Interviewer: Which surface does this minibinder cover on TsaE, the tRNA threonylcarbamoyladenosine biosynthesis protein from Candidatus Azambacteria?

The target is: MNIIVTKSAEETKIVAKLFAEMLAQEMTAQGAVVVALDGALGAGKTTFAQGFAEGLGVKEKVKSPTFVLMHKHVLKGTSKKSQVKKYKYFYHADCYRLESEKDVSAIGLDEVMQDPENIVLVEWARRIKKAMPKDTIRVKFSYINGQTRKINFN

The starting binder is: DELSEIARAMREIMEDFYDEYAEELRRNGGDGEDAEDRLREIREMLEELFEVWKEWQERRLERRRRQ

Folding the sequences together gives this model.
């Protein structure tokens, strides 16, 4: 059971930041590190994405790329103990507007997800389920009440 | 082995994170008992995150062997 409950947006960012730092320790070179975010609007996805990007050392403001489909960010390591240095790019994709596997290839997302130099965050991954790598980490967000959210790492 | 070495590095990252979080909580003048309870909850969350990471790493290693 891989469930974490956060009591504020700040805690959600903290969890996301740590999770990004942990995933950057991956050593197998088996393609990109791919994380899929699922949940309703307001359930914490954007807050998580912001914290995740901070954990990778991204300085620019992170917003869901719904209309541009995918943002690319250049990475440059955040600490001496981090393995983030071996990853060159962070991609943030939103598949809400995609309809098929053909759309995935058209924007190059399939190639991005195969490149071991990349860390990839995908919103609305259910739209392209067949294209997602088998070892994708799925993170599901649920609203509980007030500022409390449930984050399920399936 | 490979997984054990990565796991040790991960524990160091988590301890550094905990220390930074505790320092920030103290700097903001958190309620003494509430702050201590929250720090305990954070340690529990860190253990859950560690298990998530470990399971994911095992799946990645398994995928590597099958390719």
């Amino acid at each position: 059971m891989n469930i974490i409950v956060t009591k504020s947006a700040e805690e959600t960012k903290i969890v996301a930041k740590l999770f990004a730092e942990m995933l950057a320790q991956e050593m197998t070179a088996q393609g990109a590190v791919v994380v899929a975010l699922d949940g309703a609007l307001g359930a914490g996805k954007t807050t998580f994405a912001q914290g995740f990007a901070e954990g990778l050392g991204v300085k620019e403001k992170v917003k869901s790329p719904t209309f541009v489909l995918m943002h690319k960010h250049v990475l440059k390591g955040t600490s001496k103990k981090s393995q983030v240095k071996k990853y060159k790019y962070f991609y943030h994709a939103d598949c809400y507007r995609l309809e098929s596997e053909k759309d995935v290839s058209a924007i190059g997302l399939d190639e991005v997800m195969q490149d071991p130099e990349n860390i990839v965050l995908v919103e609305w991954a259910r739209r392209i389920k067949k294209a997602m790598p088998k070892d994708t980490i799925r993170v599901k967000f649920s609203y509980i009440n007030g500022q409390t959210r449930k984050i399920n790492f399936n | 082995d490979e997984l054990s070495e990565i796991a040790r590095a991960m524990r160091e990252i988590m301890e550094d994170f905990y220390d930074e979080y505790a320092e920030e909580l103290r700097r903001n003048g958190g309620d003494g008992e509430d702050a201590e309870d929250r720090l305990r909850e954070i340690r529990e969350m860190l253990e859950e995150l560690f298990e998530v990471w470990k399971e994911w790493q095992e799946r990645r290693l398994e995928r590597r062997r099958r390719q």

Designer: Its two helices cover a target helix and the neighbouring strands. The target's I4, I14, V15, L18, F19 and M22 form a hydrophobic patch, flanked by acidic E11 and E26. All structures and outcomes here are computed, and none has been measured experimentally.

Interviewer: What does D16N do in the binder's first helix?

Designer: Predicted affinity is about the same, so the starting design remains our reference, the best so far. Neither aspartate nor asparagine holds a steady target contact.

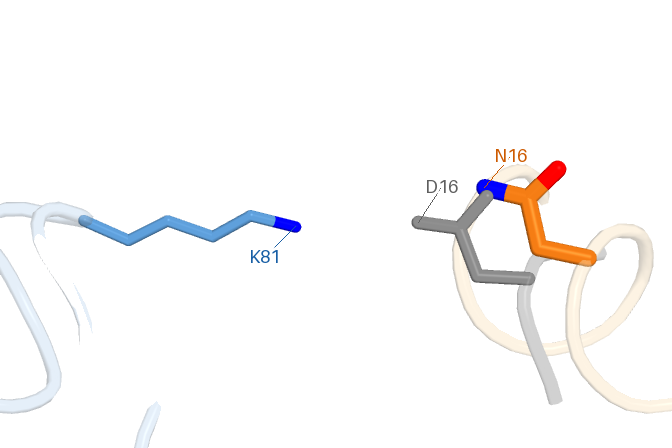
D16N near target K81, with the old side chain gray, the new one orange and target residues blue. Only one of the repeated predictions is pictured each time, with dashes for its possible hydrogen bonds; the text goes by what most predictions agree on, which may be fewer bonds.

Interviewer: And L49V, in the second helix?

Designer: Predicted affinity is higher, and this variant becomes the reference. Leucine rests against target I4, V15, L18, M22 and F153; valine keeps the first three and adds F19. Binder M14 also reaches target L18, so the smaller side chain may let the helices settle better.

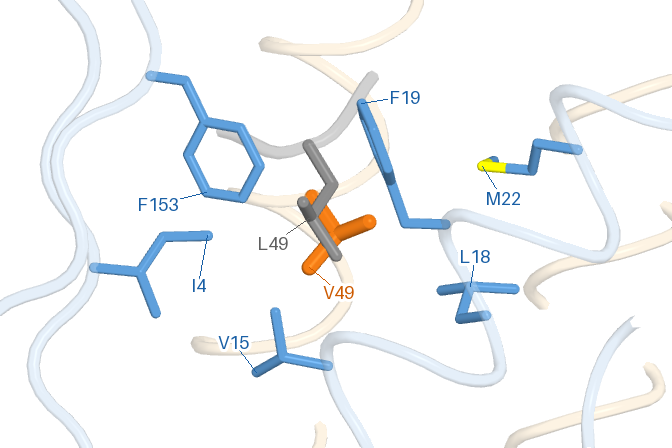
L49V among target I4, V15, L18, F19, M22 and F153.

Interviewer: What about F50V next door?

Designer: It leaves predicted affinity essentially unchanged, and F50 stays. Both side chains lie against target M22, suggesting that this contact doesn't need a ring.

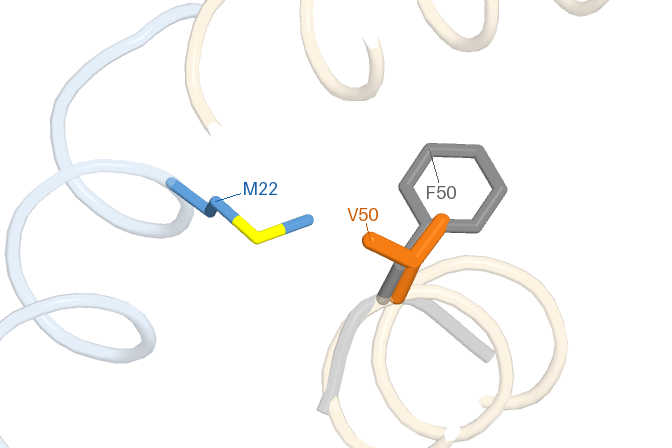
F50V beside target M22.

Interviewer: How does E41R fare in the second helix?

Designer: It gives higher predicted affinity and is carried forward. Glutamate pairs with target K7 but sits near the like-charged E11. Arginine reverses that arrangement, forming a salt bridge with E11, and adds a hydrogen bond to the target's V5 backbone. Those gains apparently outweigh having K7's positive charge nearby.

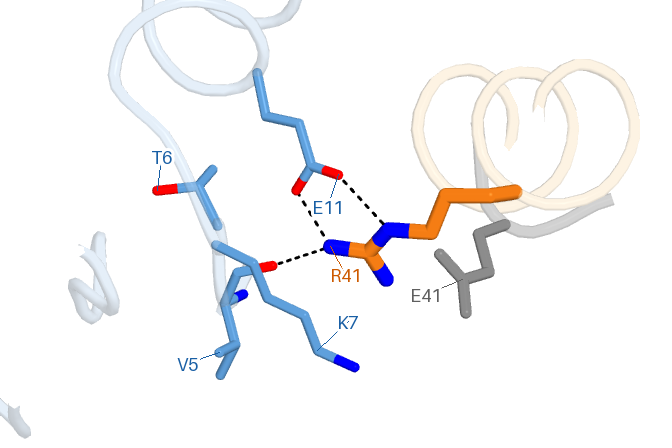
E41R with target V5, T6, K7 and E11.

Interviewer: And F17H, in the first helix?

Designer: Predicted affinity is lower, so F17 stays. Phenylalanine spans target I14, K17, L18 and E21. Histidine hydrogen-bonds to E21 but loses I14, and the polar bond probably doesn't repay the lost hydrophobic cover.

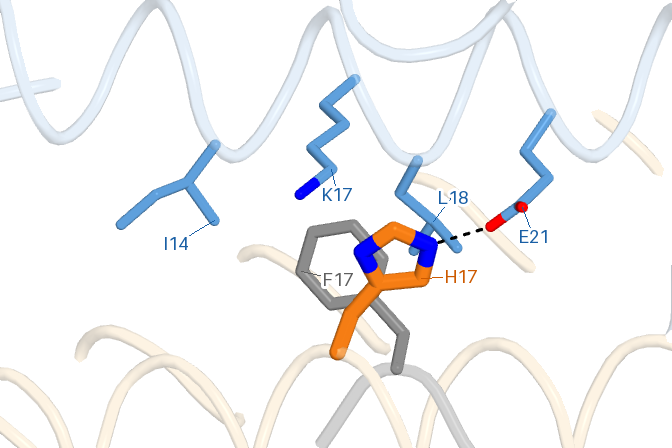
F17H against target I14, K17, L18 and E21.

Interviewer: What happens with M10Q, earlier in that helix?

Designer: The variant has higher predicted affinity and takes over as the reference. Methionine touches target M22 and Q25. Glutamine gives up Q25 but stays against M22 and hydrogen-bonds to its backbone, plausibly anchoring the helix more precisely.

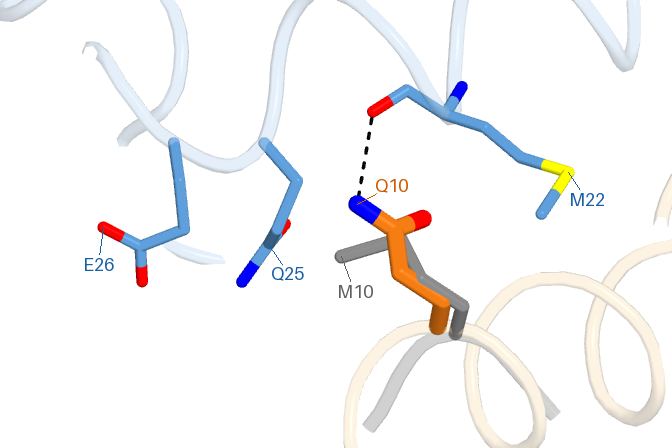
M10Q near target M22, Q25 and E26.

Interviewer: What about E20R+R38A+Q57F+R60L?

Designer: Predicted affinity holds about level, and the reference stands. Binder residue 20 switches its salt bridge from target K80 to E21, while A38 loses the bridges to target E10 and E11. Binder F57 gains packing on target F19, M22 and L23, and L60 trades hydrogen bonds with target T28 for contact with M27 and I137. The binder shifts, and the new packing may offset the polar losses.

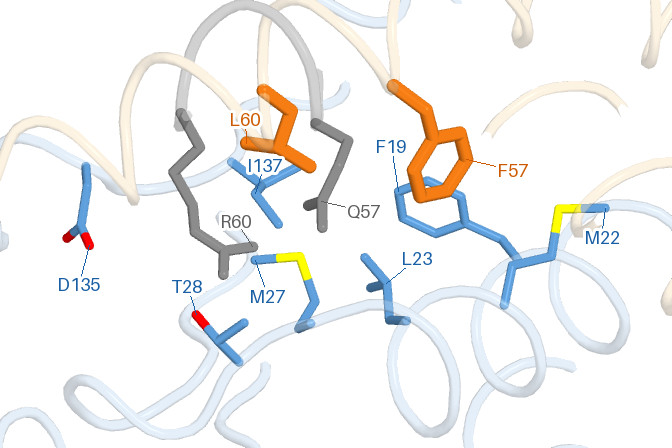
R60L and Q57F with target F19, M22, L23, M27, T28 and I137.

Interviewer: And F17R+E20V+R38E+R41I?

Designer: Predicted affinity is far lower, so none is kept. Binder R17 pairs with target E21 but abandons I14, K17 and L18. The other mutations remove salt bridges to target K80, E10 and E11, along with the V5 backbone bond. With packing and charge pairing lost together, no single mutation can take the blame.

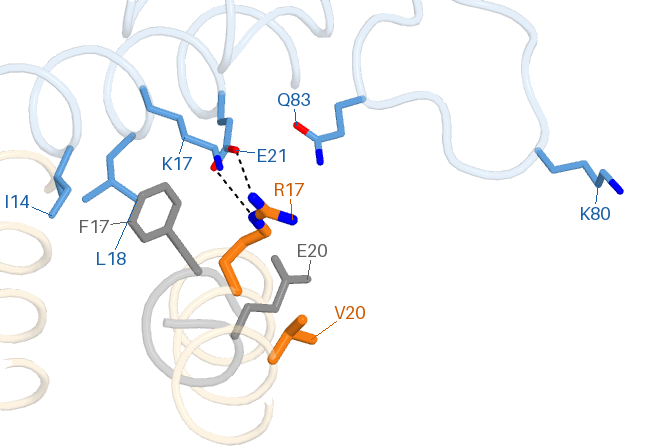
F17R and E20V near target I14, K17, L18, E21 and K80.

Interviewer: How about I6E+I13V+M45L+W56R?

Designer: Together they give higher predicted affinity, making a new reference. Binder I6 has no steady contact by now, whereas E6 touches target M27 and hydrogen-bonds to its backbone. Binder R56 loses tryptophan's contact with target L23, keeps I137 and pairs with E26. Binder V13 only grazes the target, and L45 retains target E11 but loses I14 and V15. The new polar contacts may explain the gain, though none is isolated.

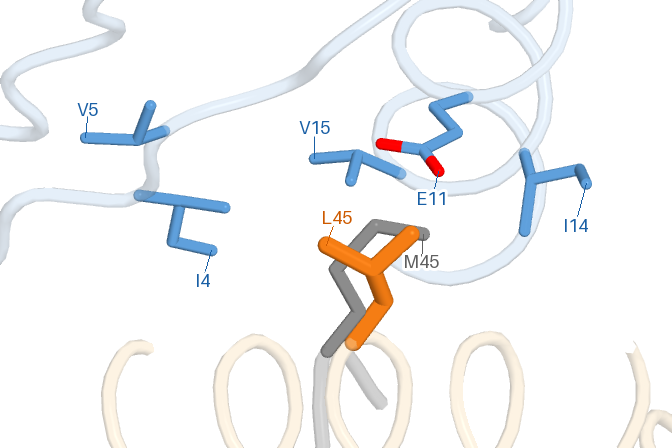
M45L near target I4, V5, E11, I14 and V15.

Interviewer: What comes of F17V+I42K+R56E+R60H?

Designer: Much lower predicted affinity, and the reference is retained. Binder V17 keeps only target L18, while positions 56 and 60 both lose their salt bridges to target E26. A new bridge from binder K42 to target E10 seemingly cannot compensate.

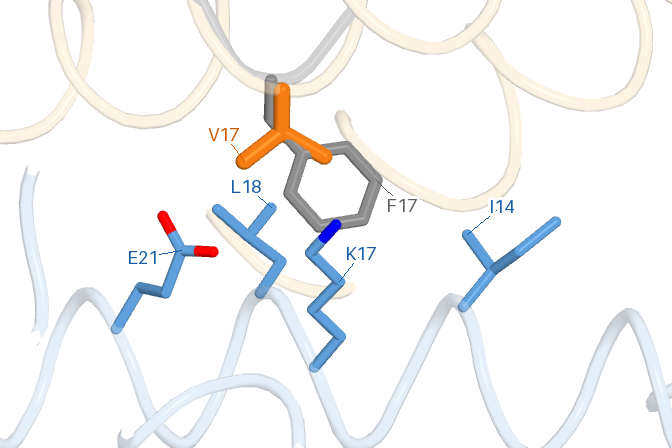
F17V facing target I14, K17, L18 and E21.

Interviewer: And E6D+R38A+L46D+E48I?

Designer: This set is dropped, with far lower predicted affinity. The shorter D6 loses target M27, A38 loses target E10 and E11, and the binder shifts. Binder I48 still meets target I4, as glutamate does. Binder D46 puts a charge where leucine lies against target L18, probably a costly mismatch, although its share is unknown.

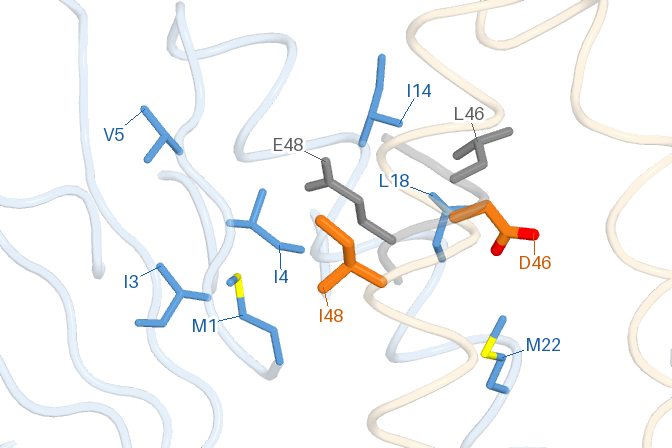
E48I and L46D with target I4, I14, L18 and M22.

Interviewer: What about E6R+F17M+F50L+V52M?

Designer: Predicted affinity is much lower, and the reference stays. Binder R6 leaves target M27 and sits near positively charged K86, while binder M17 retains only target E21. Binder L50 adds target L23 to M22, but M52 loses target I4 and F153 and scarcely reaches N2. The binder docks differently, so these changes could be consequences as well as causes.

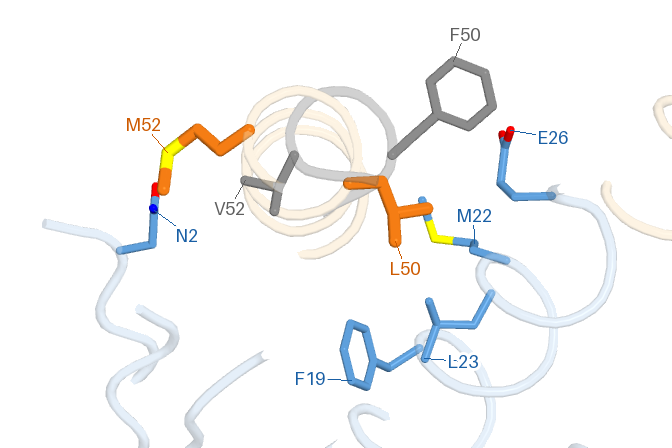
V52M and F50L near target N2, F19, M22 and L23, with the old binder laid onto the new pose.

Interviewer: Does D31S, in the binder's loop, matter?

Designer: Predicted affinity hardly moves, and D31 stays. Neither residue makes a lasting target contact.

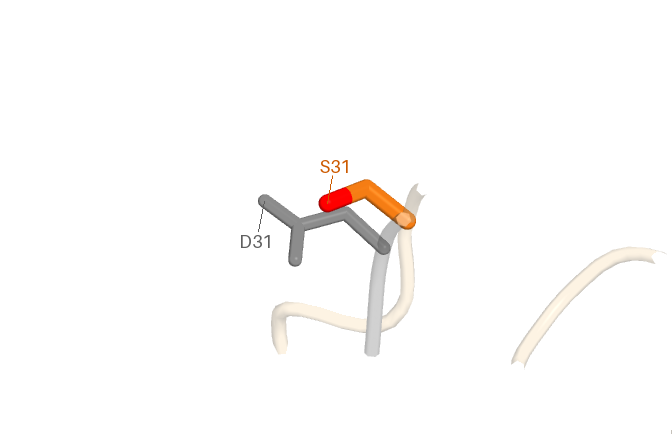
D31S, with no target residue close enough to draw.

Interviewer: And E6Y+Q10Y+R56L+R59S?

Designer: Predicted affinity comes out lower, so the set isn't adopted. Binder Y6 exchanges the target M27 backbone bond for packing on T28, and Y10 bonds to the backbone of target Q25 and E26 instead of M22. Binder L56 reaches target F19, F153 and N154 but forfeits the E26 salt bridge, while S59 loses only a faint touch on target N2. The reference's polar contacts may suit this edge better.

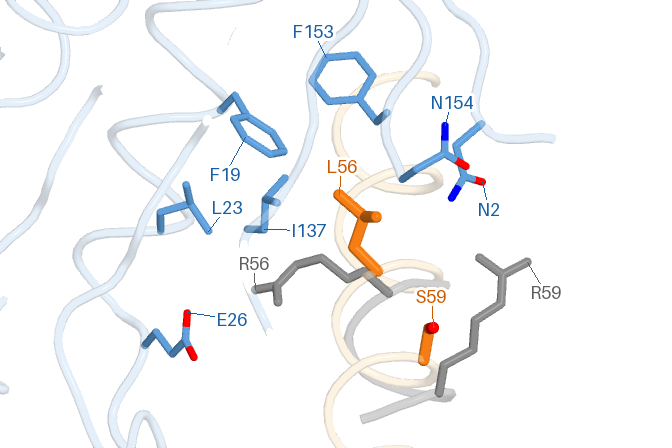
R56L and R59S with target N2, F19, E26, F153 and N154.

Interviewer: What does E5A do near the binder's beginning?

Designer: There is no clear change in predicted affinity, so E5 remains. Neither glutamate nor alanine engages the target steadily.

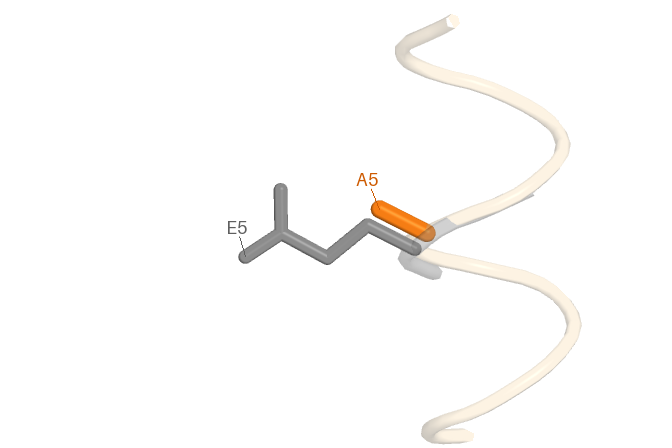
E5A, with no target residue near enough to show.

Interviewer: And F50Y?

Designer: Predicted affinity is similar, and the reference keeps phenylalanine. Tyrosine lies against target M22 too, with no apparent benefit from its hydroxyl.

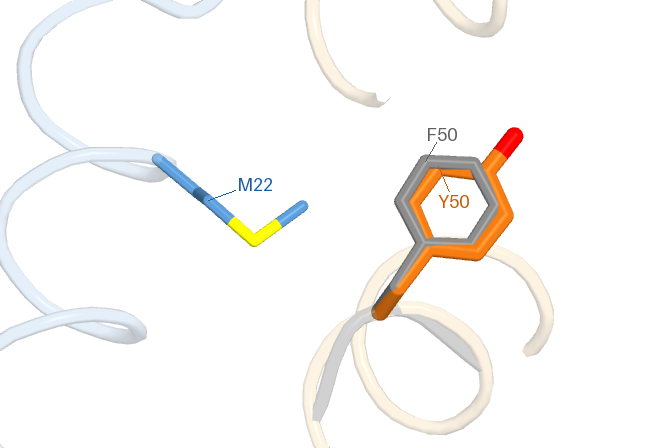
F50Y next to target M22.

Interviewer: What happens with V49P?

Designer: Predicted affinity is far lower, so valine stays. Its contacts with target V15, L18 and F19 give way to one with N2, and the binder sits differently. Proline lacks the backbone hydrogen that a helix needs, so it probably distorts the middle of the interface.

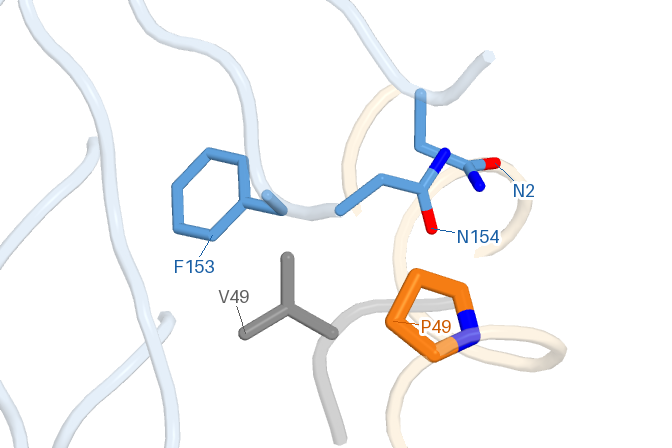
V49P near target N2, F153 and N154, with the old binder superimposed on the new pose.

Interviewer: How about E55A, further along that helix?

Designer: It makes little difference to predicted affinity and isn't kept. Glutamate only brushes target N2, and alanine only brushes M1, so little seems at stake.

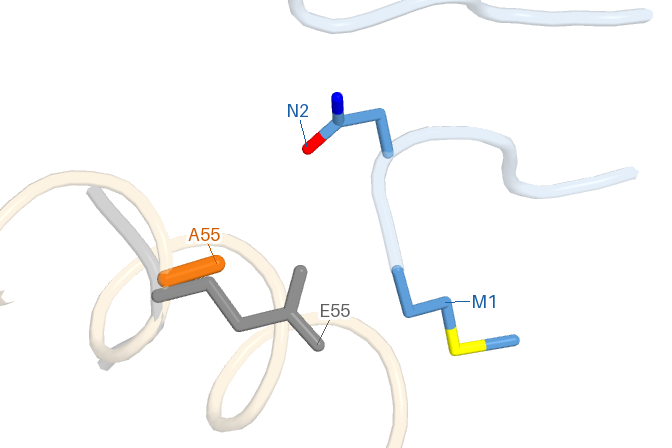
E55A near target M1 and N2.

Interviewer: And E48D?

Designer: Predicted affinity is about equal, leaving the reference in place. Aspartate preserves the charge and the contact with target I4, and adds target M1 without evident benefit.

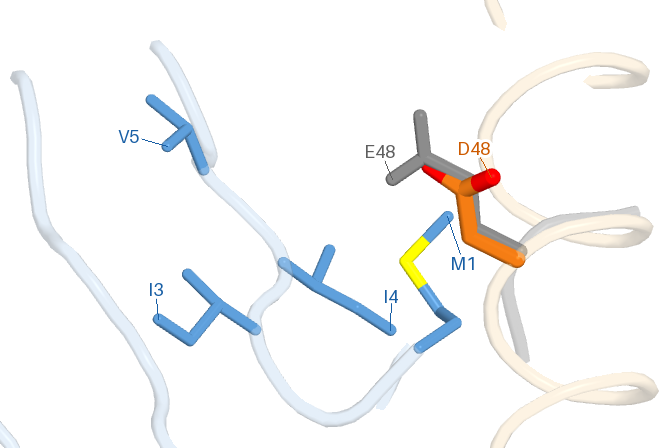
E48D beside target M1, I3, I4 and V5.

Interviewer: Which design is best overall?

Designer: The one carrying I6E+M10Q+I13V+E41R+M45L+L49V+W56R. Its predicted affinity is far higher than the starting binder's, and its interface is modelled with confidence.

Its sequence is: DELSEEARAQREVMEDFYDEYAEELRRNGGDGEDAEDRLRRIRELLEEVFEVWKERQERRLERRRRQ

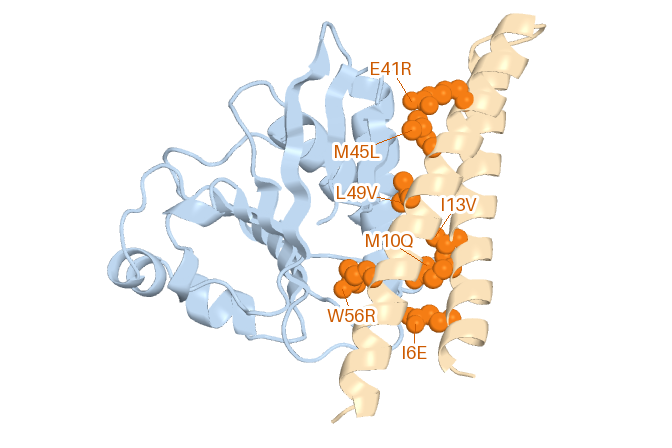
The final complex, with the target pale blue, the binder pale orange and side chains that differ from the start as orange spheres.

Interviewer: So what does this target want from a binder?

Designer: The predictions favor a hydrophobic centre with polar anchors on both sides. At binder position 49, valine suits target V15, L18 and F19 better than leucine or proline. At 17, phenylalanine covers target I14 and L18, and every variant replacing it has lower predicted affinity, though only histidine appears alone. Binder L46 and V52 extend that centre, while position 50 accepts phenylalanine, valine or tyrosine.

On one side, the predictions favor arginine at binder 41, facing target E11 and the V5 backbone. On the other, they favor glutamine at binder 10, bonding to the target's M22 backbone. Binder E6 against target M27, and binder R56 and R60 against target E26, also look useful, but that evidence comes only from combined mutations.

They argue against proline in the contacting helix and, less directly, against placing charge on the hydrophobic patch or removing salt bridges without adding enough in return. The mutations at binder positions 5, 16, 31, 48 and 55 offer no clear gain.